Designing a minibinder against an archaeal MobA-like NTP transferase domain

This site asks a binder to handle mixed chemistry: acidic and basic side chains lie close together, among exposed hydrophobic groups and loop backbone able to form hydrogen bonds. Burying any polar group costs contact with water, which the interface must repay. The target is an archaeal MobA-like NTP transferase domain-containing protein, and the 63-residue binder meets it with two helices.

Target sequence: MSFIGLLLAGGKSLRMGQDKSLMFGGVARKKELLFRIGACRVIVLCGEAARINMFEGEVWPDPEHCNGIHEVVEWAIGELDDDVLLVPCDAFLLEEKACSAFVELAKNGGVPVDGDGRRQPLFSYIPRTFDVPKTASSMREIVKLLPTINTQKYGLIFTNFNRSEQLKEYRDELSRL

Starting binder: MITLEEVEKEVKKRVDKFLKKLEKKLKENPDLTPEEIAKEVKIFERSLRGYVREALARLKKQQ

In silico complex, binder last:
């Protein structure tokens, strides 16, 4: 079964002091990974229209009416007629084997967990038949009815790095990229 | 597997959607300047070009 990869690259780096979309091989590394695990298409959601030329390939800016990542994701899914795998650009430790295993388990929908067992909505596999709630106010609410896929054994793979303290804490793992 | 027919369909769909969006925007905002319209066209063209270039590269690899 085929899916579209949605790379979430629109967030500002308010907590990190630099553009996360460019760190650790950037969006290009994750796009290549997505194609290798079977994505039929990869779309980079770049945020502001001014960022559209920062990335290669198919890039969509945020619509003017969207406020927050959950509205952008809802809109993007509504423009497509395929299963969608979400990947945030700050998933610096994402690797092919774990991601492929997750997709296999989540082909009817799923949300992975991090090494602490917490659901990670920004890495969700969303089937094309899933009714995205229109009243959702967060990614957590959008994916609330999707099953949890136990990916805890993969540790940091399904983790987004949204704080500069995380970069220091996991420097050894990140240096091996 | 991607085919040329699928690429053509997607391009036509996106062009049609974009033209309808512009038509609606012009009706709702008759004071839009040519420069503002050109900015919208440039964004659309960039997005479409990215899709086409990537899709054709993938078609070539399938040969």
């Amino acid at each position: 079964m085929s899916f579209i990869g949605l790379l979430l690259a629109g967030g500002k780096s308010l907590r990190m002091g630099q553009d996360k979309s460019l760190m650790f091989g950037g969006v290009a590394r994750k796009k290549e990974l997505l194609f290798r695990i079977g994505a039929c298409r990869v779309i980079v959601l770049c945020g502001e229209a001014a960022r559209i030329n920062m990335f290669e390939g198919e890039v969509w800016p945020d619509p003017e009416h969207c406020n927050g990542i959950h509205e952008v994701v809802e809109w993007a899914i509504g423009e497509l007629d395929d299963d969608v795998l979400l990947v945030p650009c700050d998933a610096f430790l994402l690797e092919e084997k774990a991601c492929s295993a997750f997709v296999e388990l989540a082909k009817n929908g799923g949300v992975p967990v991090d090494g602490d067992g917490r659901r990670q909505p920004l890495f969700s596999y969303i089937p094309r038949t899933f009714d995205v709630p229109k009243t959702a106010s967060s990614m957590r609410e959008i994916v609330k009815l999707l099953p949890t896929i136990n990916t805890q054994k993969y540790g940091l793979i399904f983790t987004n790095f949204n704080r500069s303290e995380q970069l220091k804490e996991y420097r050894d793992e990140l240096s091996r990229l | 597997m991607i085919t040329l027919e699928e690429v053509e369909k997607e391009v036509k769909k996106r062009v049609d959607k974009f033209l309808k969006k512009l038509e609606k925007k012009l009706k709702e905002n008759p004071d839009l300047t040519p420069e503002e319209i050109a900015k919208e066209v440039k964004i659309f063209e960039r997005s479409l070009r990215g899709y086409v270039r990537e899709a054709l590269a993938r078609l070539k690899k399938q040969q």

All structures and binding outcomes here come from computational prediction and have not been measured. Each round makes changes to the current lead, initially the starting binder.

Round 1. R46Q+E54R makes predicted affinity fall sharply. On helix 2, binder Arg46 hydrogen-bonds to target Asn53 and the backbone of Phe55 and Gly57, while binder Glu54 pairs with target Lys31. Arginine at 54 could repel that lysine, but the variant has no reliable placement in which to check this.

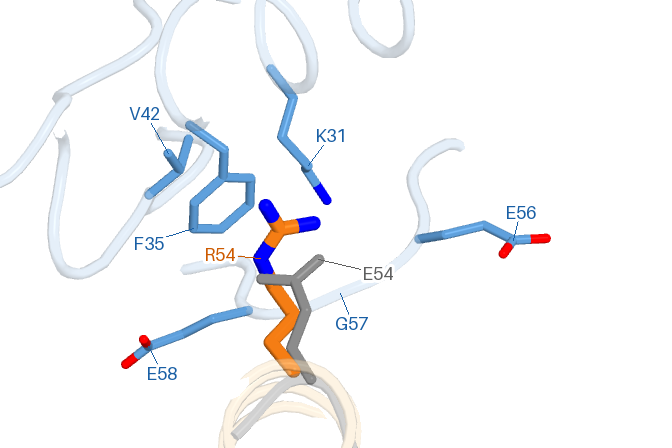
E54R overlaid on the earlier pose near target Lys31 and Phe35, with the old side chain gray, the new one orange and target residues blue. In every panel, a dashed line is a polar contact in that particular model; only those that persist from model to model count as bonds in the text.

Round 2. With K21R+L59I, predicted affinity rises. Neither position 21 on helix 1 nor position 59 on helix 2 touches the target consistently, before or after, so the contacts leave the gain unexplained. Both changes enter the current lead.

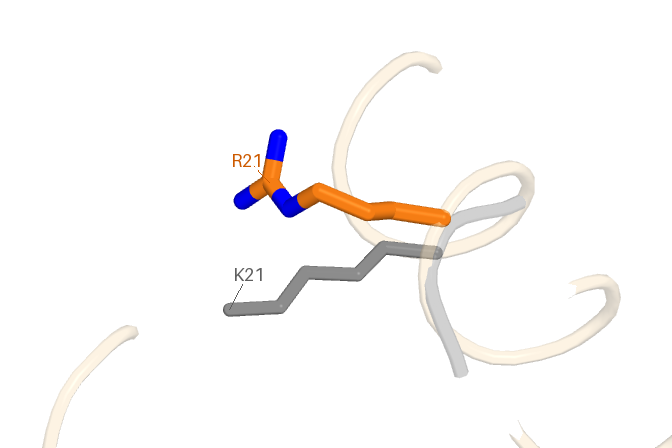
K21R, with no target residue near enough to draw.

Round 3. K17V+R46L brings a large fall in predicted affinity. Valine on helix 1 removes the salt bridge from binder Lys17 to target Glu79. Leu46 still rests against target Ile52, but its hydrocarbon side chain cannot hydrogen-bond to the surrounding loop. Either change could be responsible.

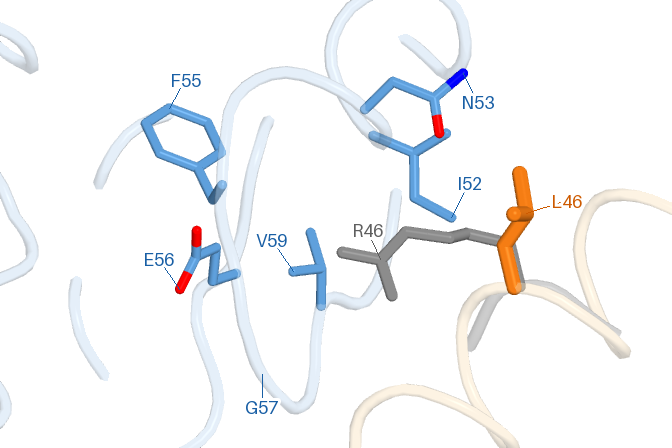
R46L beside target Ile52, Asn53, Phe55 and Gly57.

Round 4. After S47T+G50V on helix 2, predicted affinity falls steeply. In the current lead, Ser47 hydrogen-bonds to the backbone of target Val59, and Gly50 grazes target Gly57 and Glu58. The variant's placement is uncertain, but two larger, branched side chains plausibly crowd this close approach.

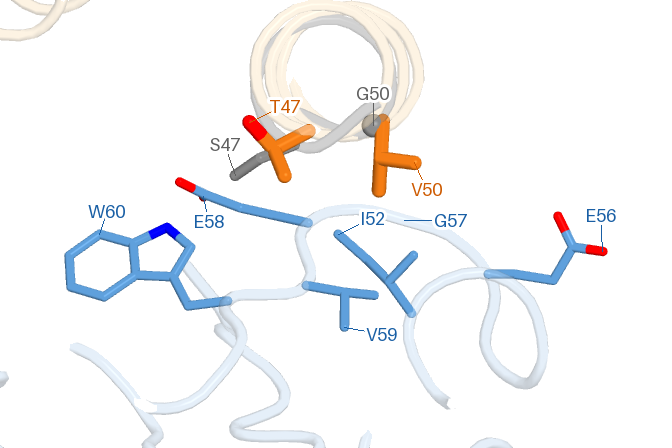
S47T+G50V overlaid on the earlier pose near target Gly57, Glu58 and Val59.

Round 5. R46N+R58F also makes predicted affinity fall a long way. Binder Asn46 retains contact with target Ile52 and Asn53 but loses the backbone hydrogen bonds. Further along helix 2, Phe58 lies against target Phe35 without arginine's bond to the Cys40 backbone. The two effects cannot be separated.

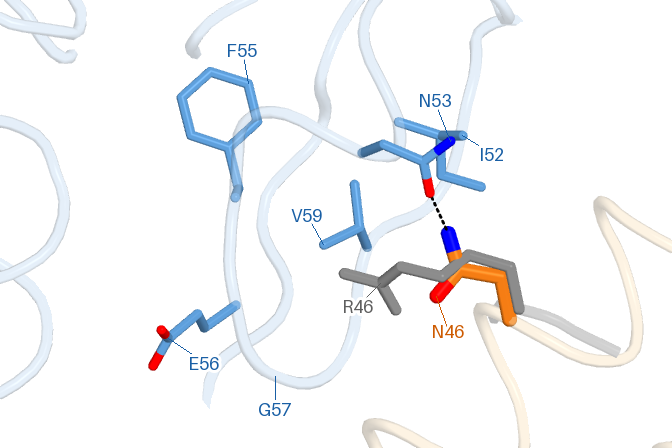
R46N beside target Ile52, Asn53 and Phe55.

Round 6. For S47A+E54D, predicted affinity rises. Binder Ala47 gives up the hydrogen bond to target Val59 and only brushes the loop. The shorter Asp54 keeps the salt bridge to target Lys31 and contact with Phe35. Elsewhere, binder Lys39 gains a salt bridge to target Glu64, while binder Lys17 loses its own to Glu79. Smaller side chains may let helix 2 settle better, and both changes are kept.

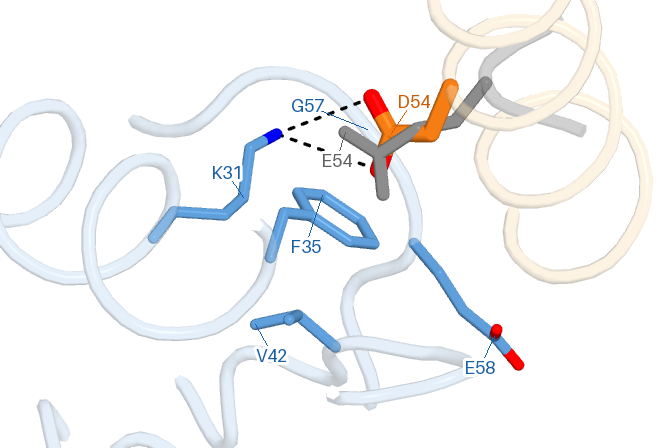
E54D beside target Lys31 and Phe35.

Round 7. R14H+R46P produces a sharp fall in predicted affinity. On helix 1, His14 loses the salt bridge to target Glu58, and on helix 2, Pro46 retains only contact with target Ile52. Salt bridges to target Glu79 and Glu64 also disappear. Proline lacks a backbone amide hydrogen and may distort the helix.

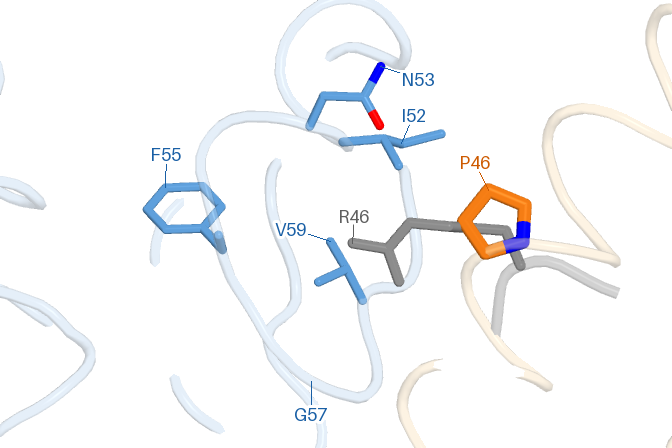
R46P near target Ile52, Phe55 and Gly57.

Round 8. With E10W+K17R, predicted affinity falls. Trp10 on helix 1 lies against target Arg41, replacing a salt bridge. Binder Arg17 keeps a hydrogen bond to the backbone of target Glu79 and adds packing there. The lost charge pair at 10 is a plausible cause, though it is not tested alone.

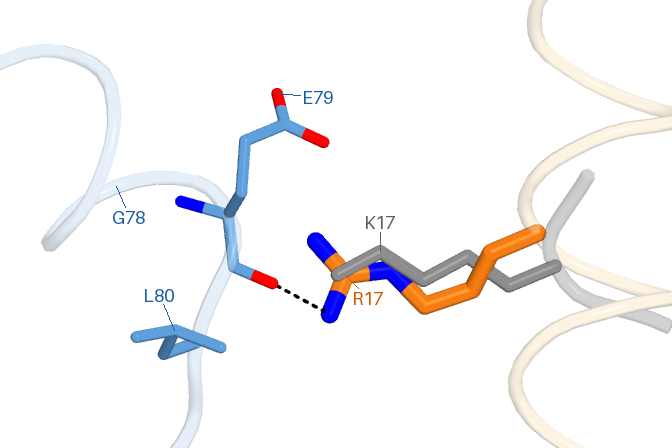
K17R beside target Gly78, Glu79 and Leu80.

Round 9. R58H+K61E leaves predicted affinity about level. Binder His58 keeps contact with target Phe35 but loses the Cys40 hydrogen bond, and Glu61, at the end of helix 2, loses the salt bridge to target Glu32. New packing by binder Ile2 against Phe35 and Cys40 may compensate. Neither change is kept.

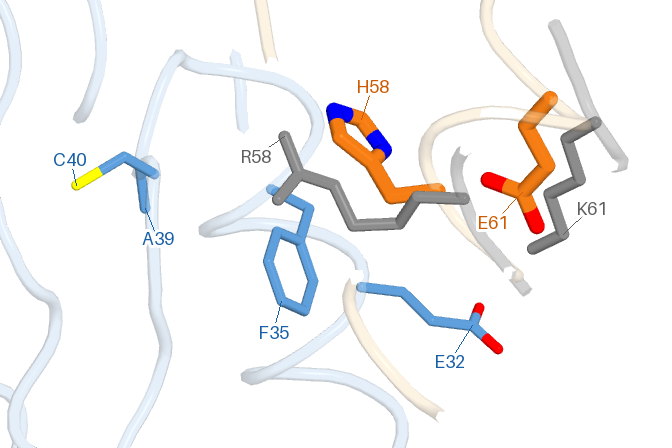
R58H+K61E near target Glu32, Phe35 and Cys40.

Round 10. Under K17I+R21D, predicted affinity falls heavily. Both positions engage target Glu79 in the current lead, Lys17 through its backbone and Arg21 through a salt bridge. Isoleucine cannot supply that hydrogen bond, and aspartate may repel the glutamate, although the variant cannot be placed with confidence.

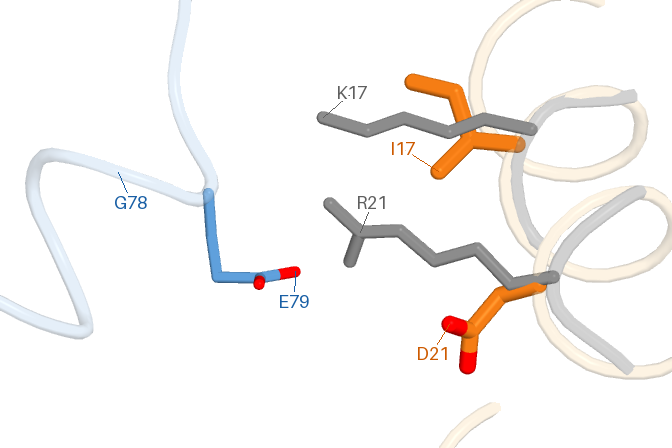
K17I+R21D overlaid on the earlier pose beside target Gly78 and Glu79.

Round 11. D54E+R58D gives a large fall in predicted affinity, and no dependable complex emerges. Glutamate at 54 was workable in the starting binder, so suspicion leans toward Asp58. This short, acidic side chain is probably a poor substitute for arginine against the ring of target Phe35.

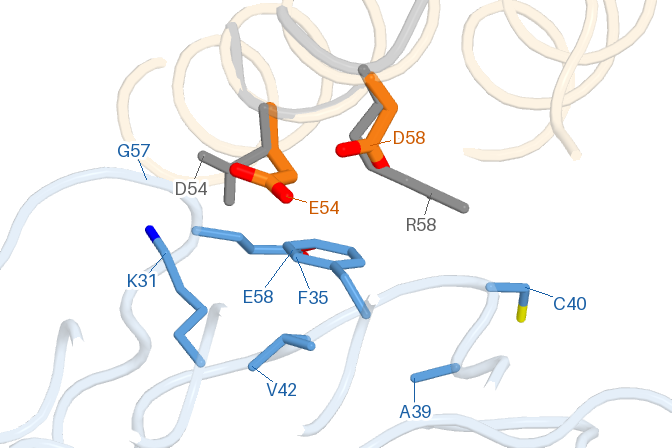
D54E+R58D overlaid on the earlier pose near target Lys31, Phe35 and Cys40.

Round 12. With A47L+D54E, predicted affinity falls steeply, and the binding geometry is unresolved. Both side chains grow, one facing target Glu58, Val59 and Trp60, the other facing Lys31 and Phe35. Crowding under helix 2 would fit this result and that of round 4.

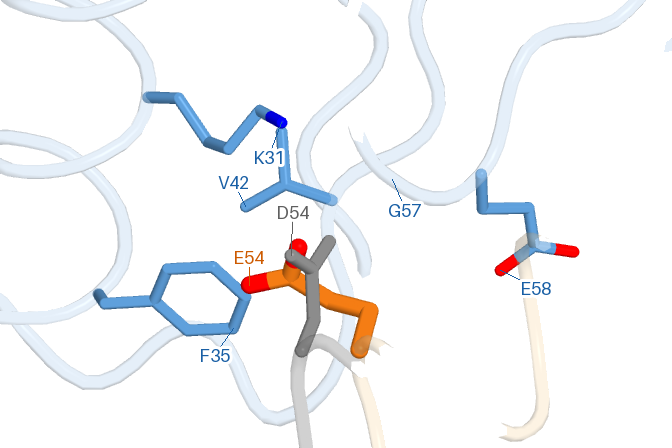
D54E near target Lys31, Phe35 and Gly57.

Round 13. V11A+K13R hardly moves predicted affinity. These helix 1 positions make no lasting contact with the target in either design, which is consistent with the flat result. The current lead stands.

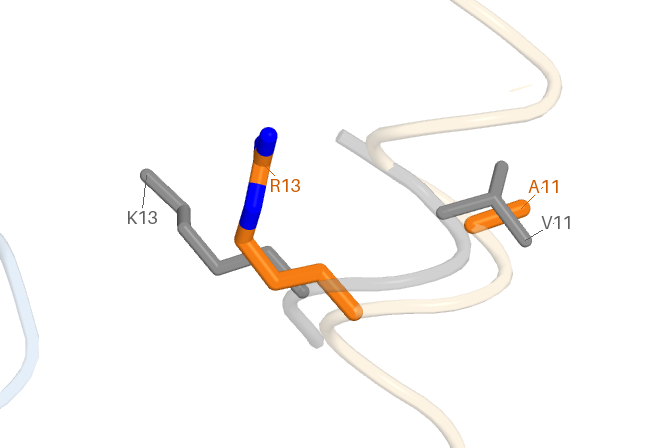
V11A+K13R, with no target residue within drawing distance.

Round 14. After R21V+K39N, predicted affinity holds roughly steady. Two salt bridges vanish, from binder Arg21 to target Glu79 and from binder Lys39 on helix 2 to target Glu64. Such pairs may add little when water can solvate the separated charges. The changes are not adopted.

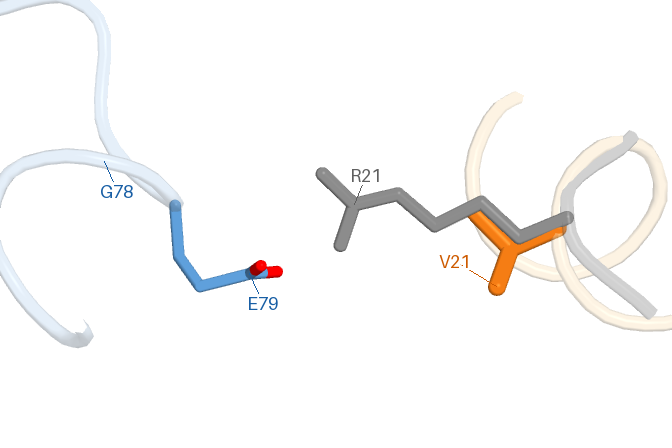
R21V beside target Gly78 and Glu79.

Round 15. K13R+R14M makes predicted affinity rise. Binder Arg14 pairs with target Glu58 but also sits near the positive Arg41. Methionine sacrifices that salt bridge, removes the like charge and packs against Arg41, as binder Glu10 now does too. Binder Arg13 reaches target Asp82, though it also approaches Arg41. Since K13R brought no gain alongside V11A, Met14 or the combination probably explains the rise. Both changes join the current lead.

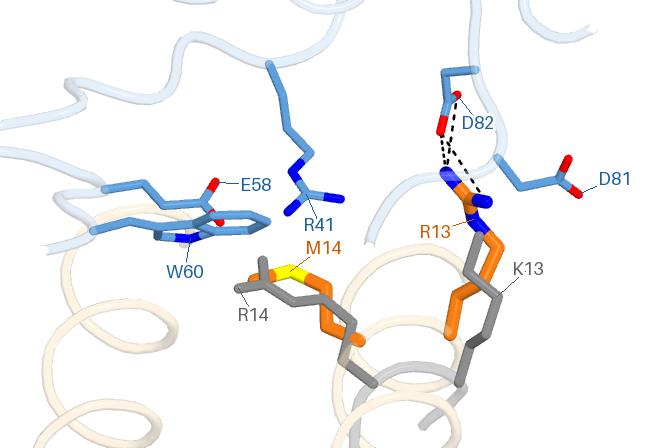
K13R+R14M near target Arg41, Glu58 and Asp82.

Round 16. With R46H+Y51F, predicted affinity is essentially unchanged. Binder His46 stays against target Ile52 without arginine's hydrogen bonds, so those bonds appear dispensable here. Phe51 on helix 2 preserves tyrosine's packing with target Arg41 and Glu58, suggesting that the ring matters more than the hydroxyl. The current lead is retained.

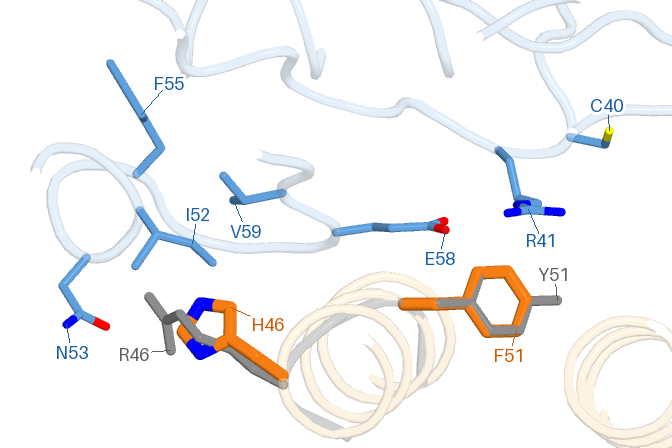
R46H+Y51F near target Arg41, Ile52, Asn53 and Glu58.

Round 17. R46Y+A47L leads to a steep fall in predicted affinity. Binder Tyr46 loses hold of target Ile52 and Asn53, while Leu47 meets target Trp60 and Trp75. Binder Met14 also leaves target Arg41. The bulkier pair seems to shift the binder, and the new hydrophobic contacts do not rescue it.

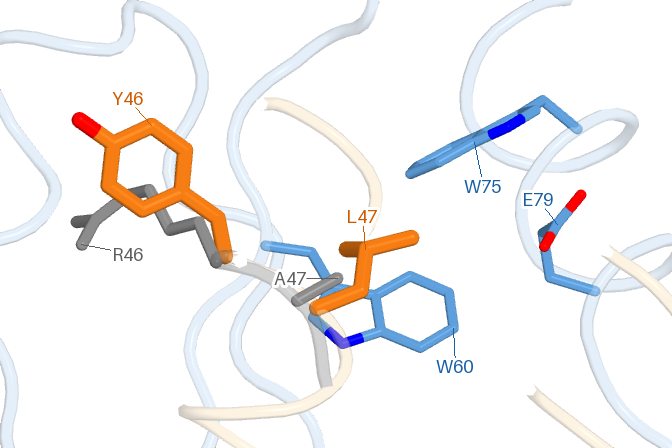
R46Y+A47L near target Trp60, Trp75 and Glu79, with the old binder overlaid on the new pose.

Round 18. For R13K+A47H, predicted affinity falls. Binder Lys13 keeps the salt bridge to target Asp82, and His47 gains packing and a hydrogen bond with target Trp60. However, binder Ile43 leaves target Pro61, and Arg46 trades its bonds to target Ile52 and Asn53 for one to Val59. Bulk at 47 may be displacing its neighbours.

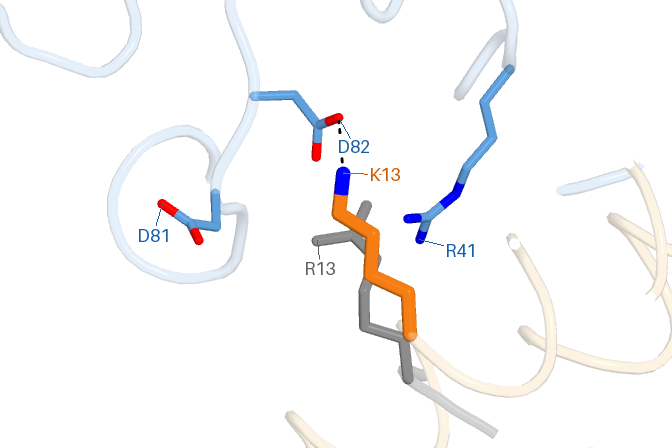
R13K beside target Arg41, Asp81 and Asp82.

Round 19. R13Q+Y51D makes predicted affinity fall sharply, leaving no trustworthy placement. Glutamine cannot form a salt bridge with target Asp82. Aspartate removes the ring that lies against target Arg41 and Glu58 and may repel the latter. Either change could contribute.

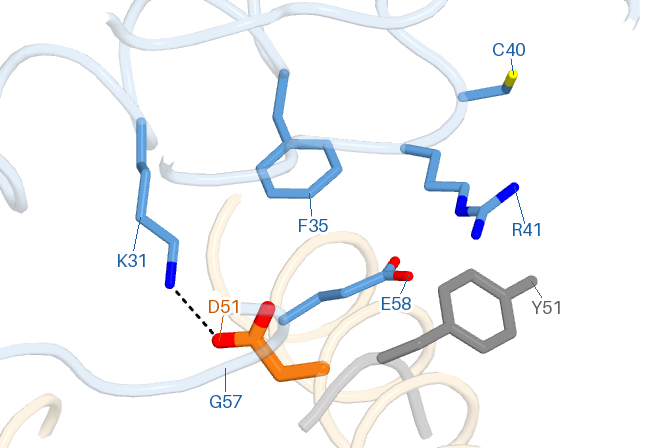
Y51D overlaid on the earlier pose near target Arg41 and Glu58.

The best design is the one from round 15, carrying K13R+R14M+K21R+S47A+E54D+L59I. Its predicted affinity is far above that of the start, and its interface is modelled with confidence.

Final binder: MITLEEVEKEVKRMVDKFLKRLEKKLKENPDLTPEEIAKEVKIFERALRGYVRDALARIKKQQ

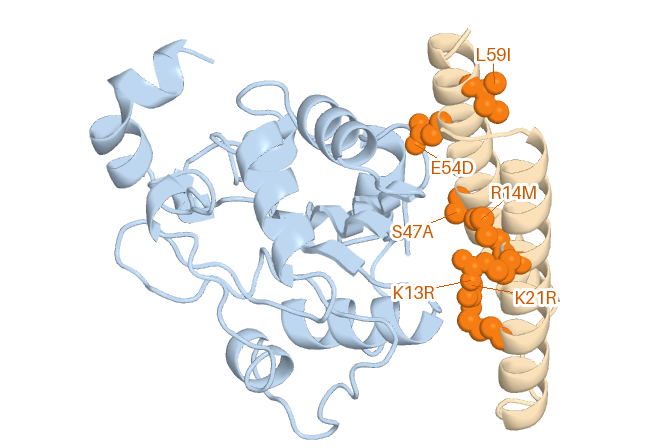
The final complex, with the target pale blue, the binder pale orange and side chains that differ from the start as orange spheres.

On helix 1, the predictions favor surrounding target Arg41 with an acid at 10 and an uncharged, flexible methionine at 14, while a base at 13 reaches target Asp82. Binder Lys17 and Arg21 cover target Glu79, although the salt bridge from 21 appears optional, as do those from 39 and 61.

On helix 2, they favor Ile43 against target Pro61, arginine at 46 against target Ile52 and Asn53, an aromatic ring at 51 over target Arg41 and Glu58, aspartate at 54 for target Lys31, and arginine at 58 against target Phe35. Histidine is tolerated at 46 and at 58 in the pairs tried. Positions 47 and 50 do best small, as alanine and glycine.

Because every round pairs two changes, these preferences remain inferences. With that caution, the predictions disfavor bulk at 47 and 50, the other replacements tried at 46, a positive charge at 54, and aspartate at 21, 51 or 58.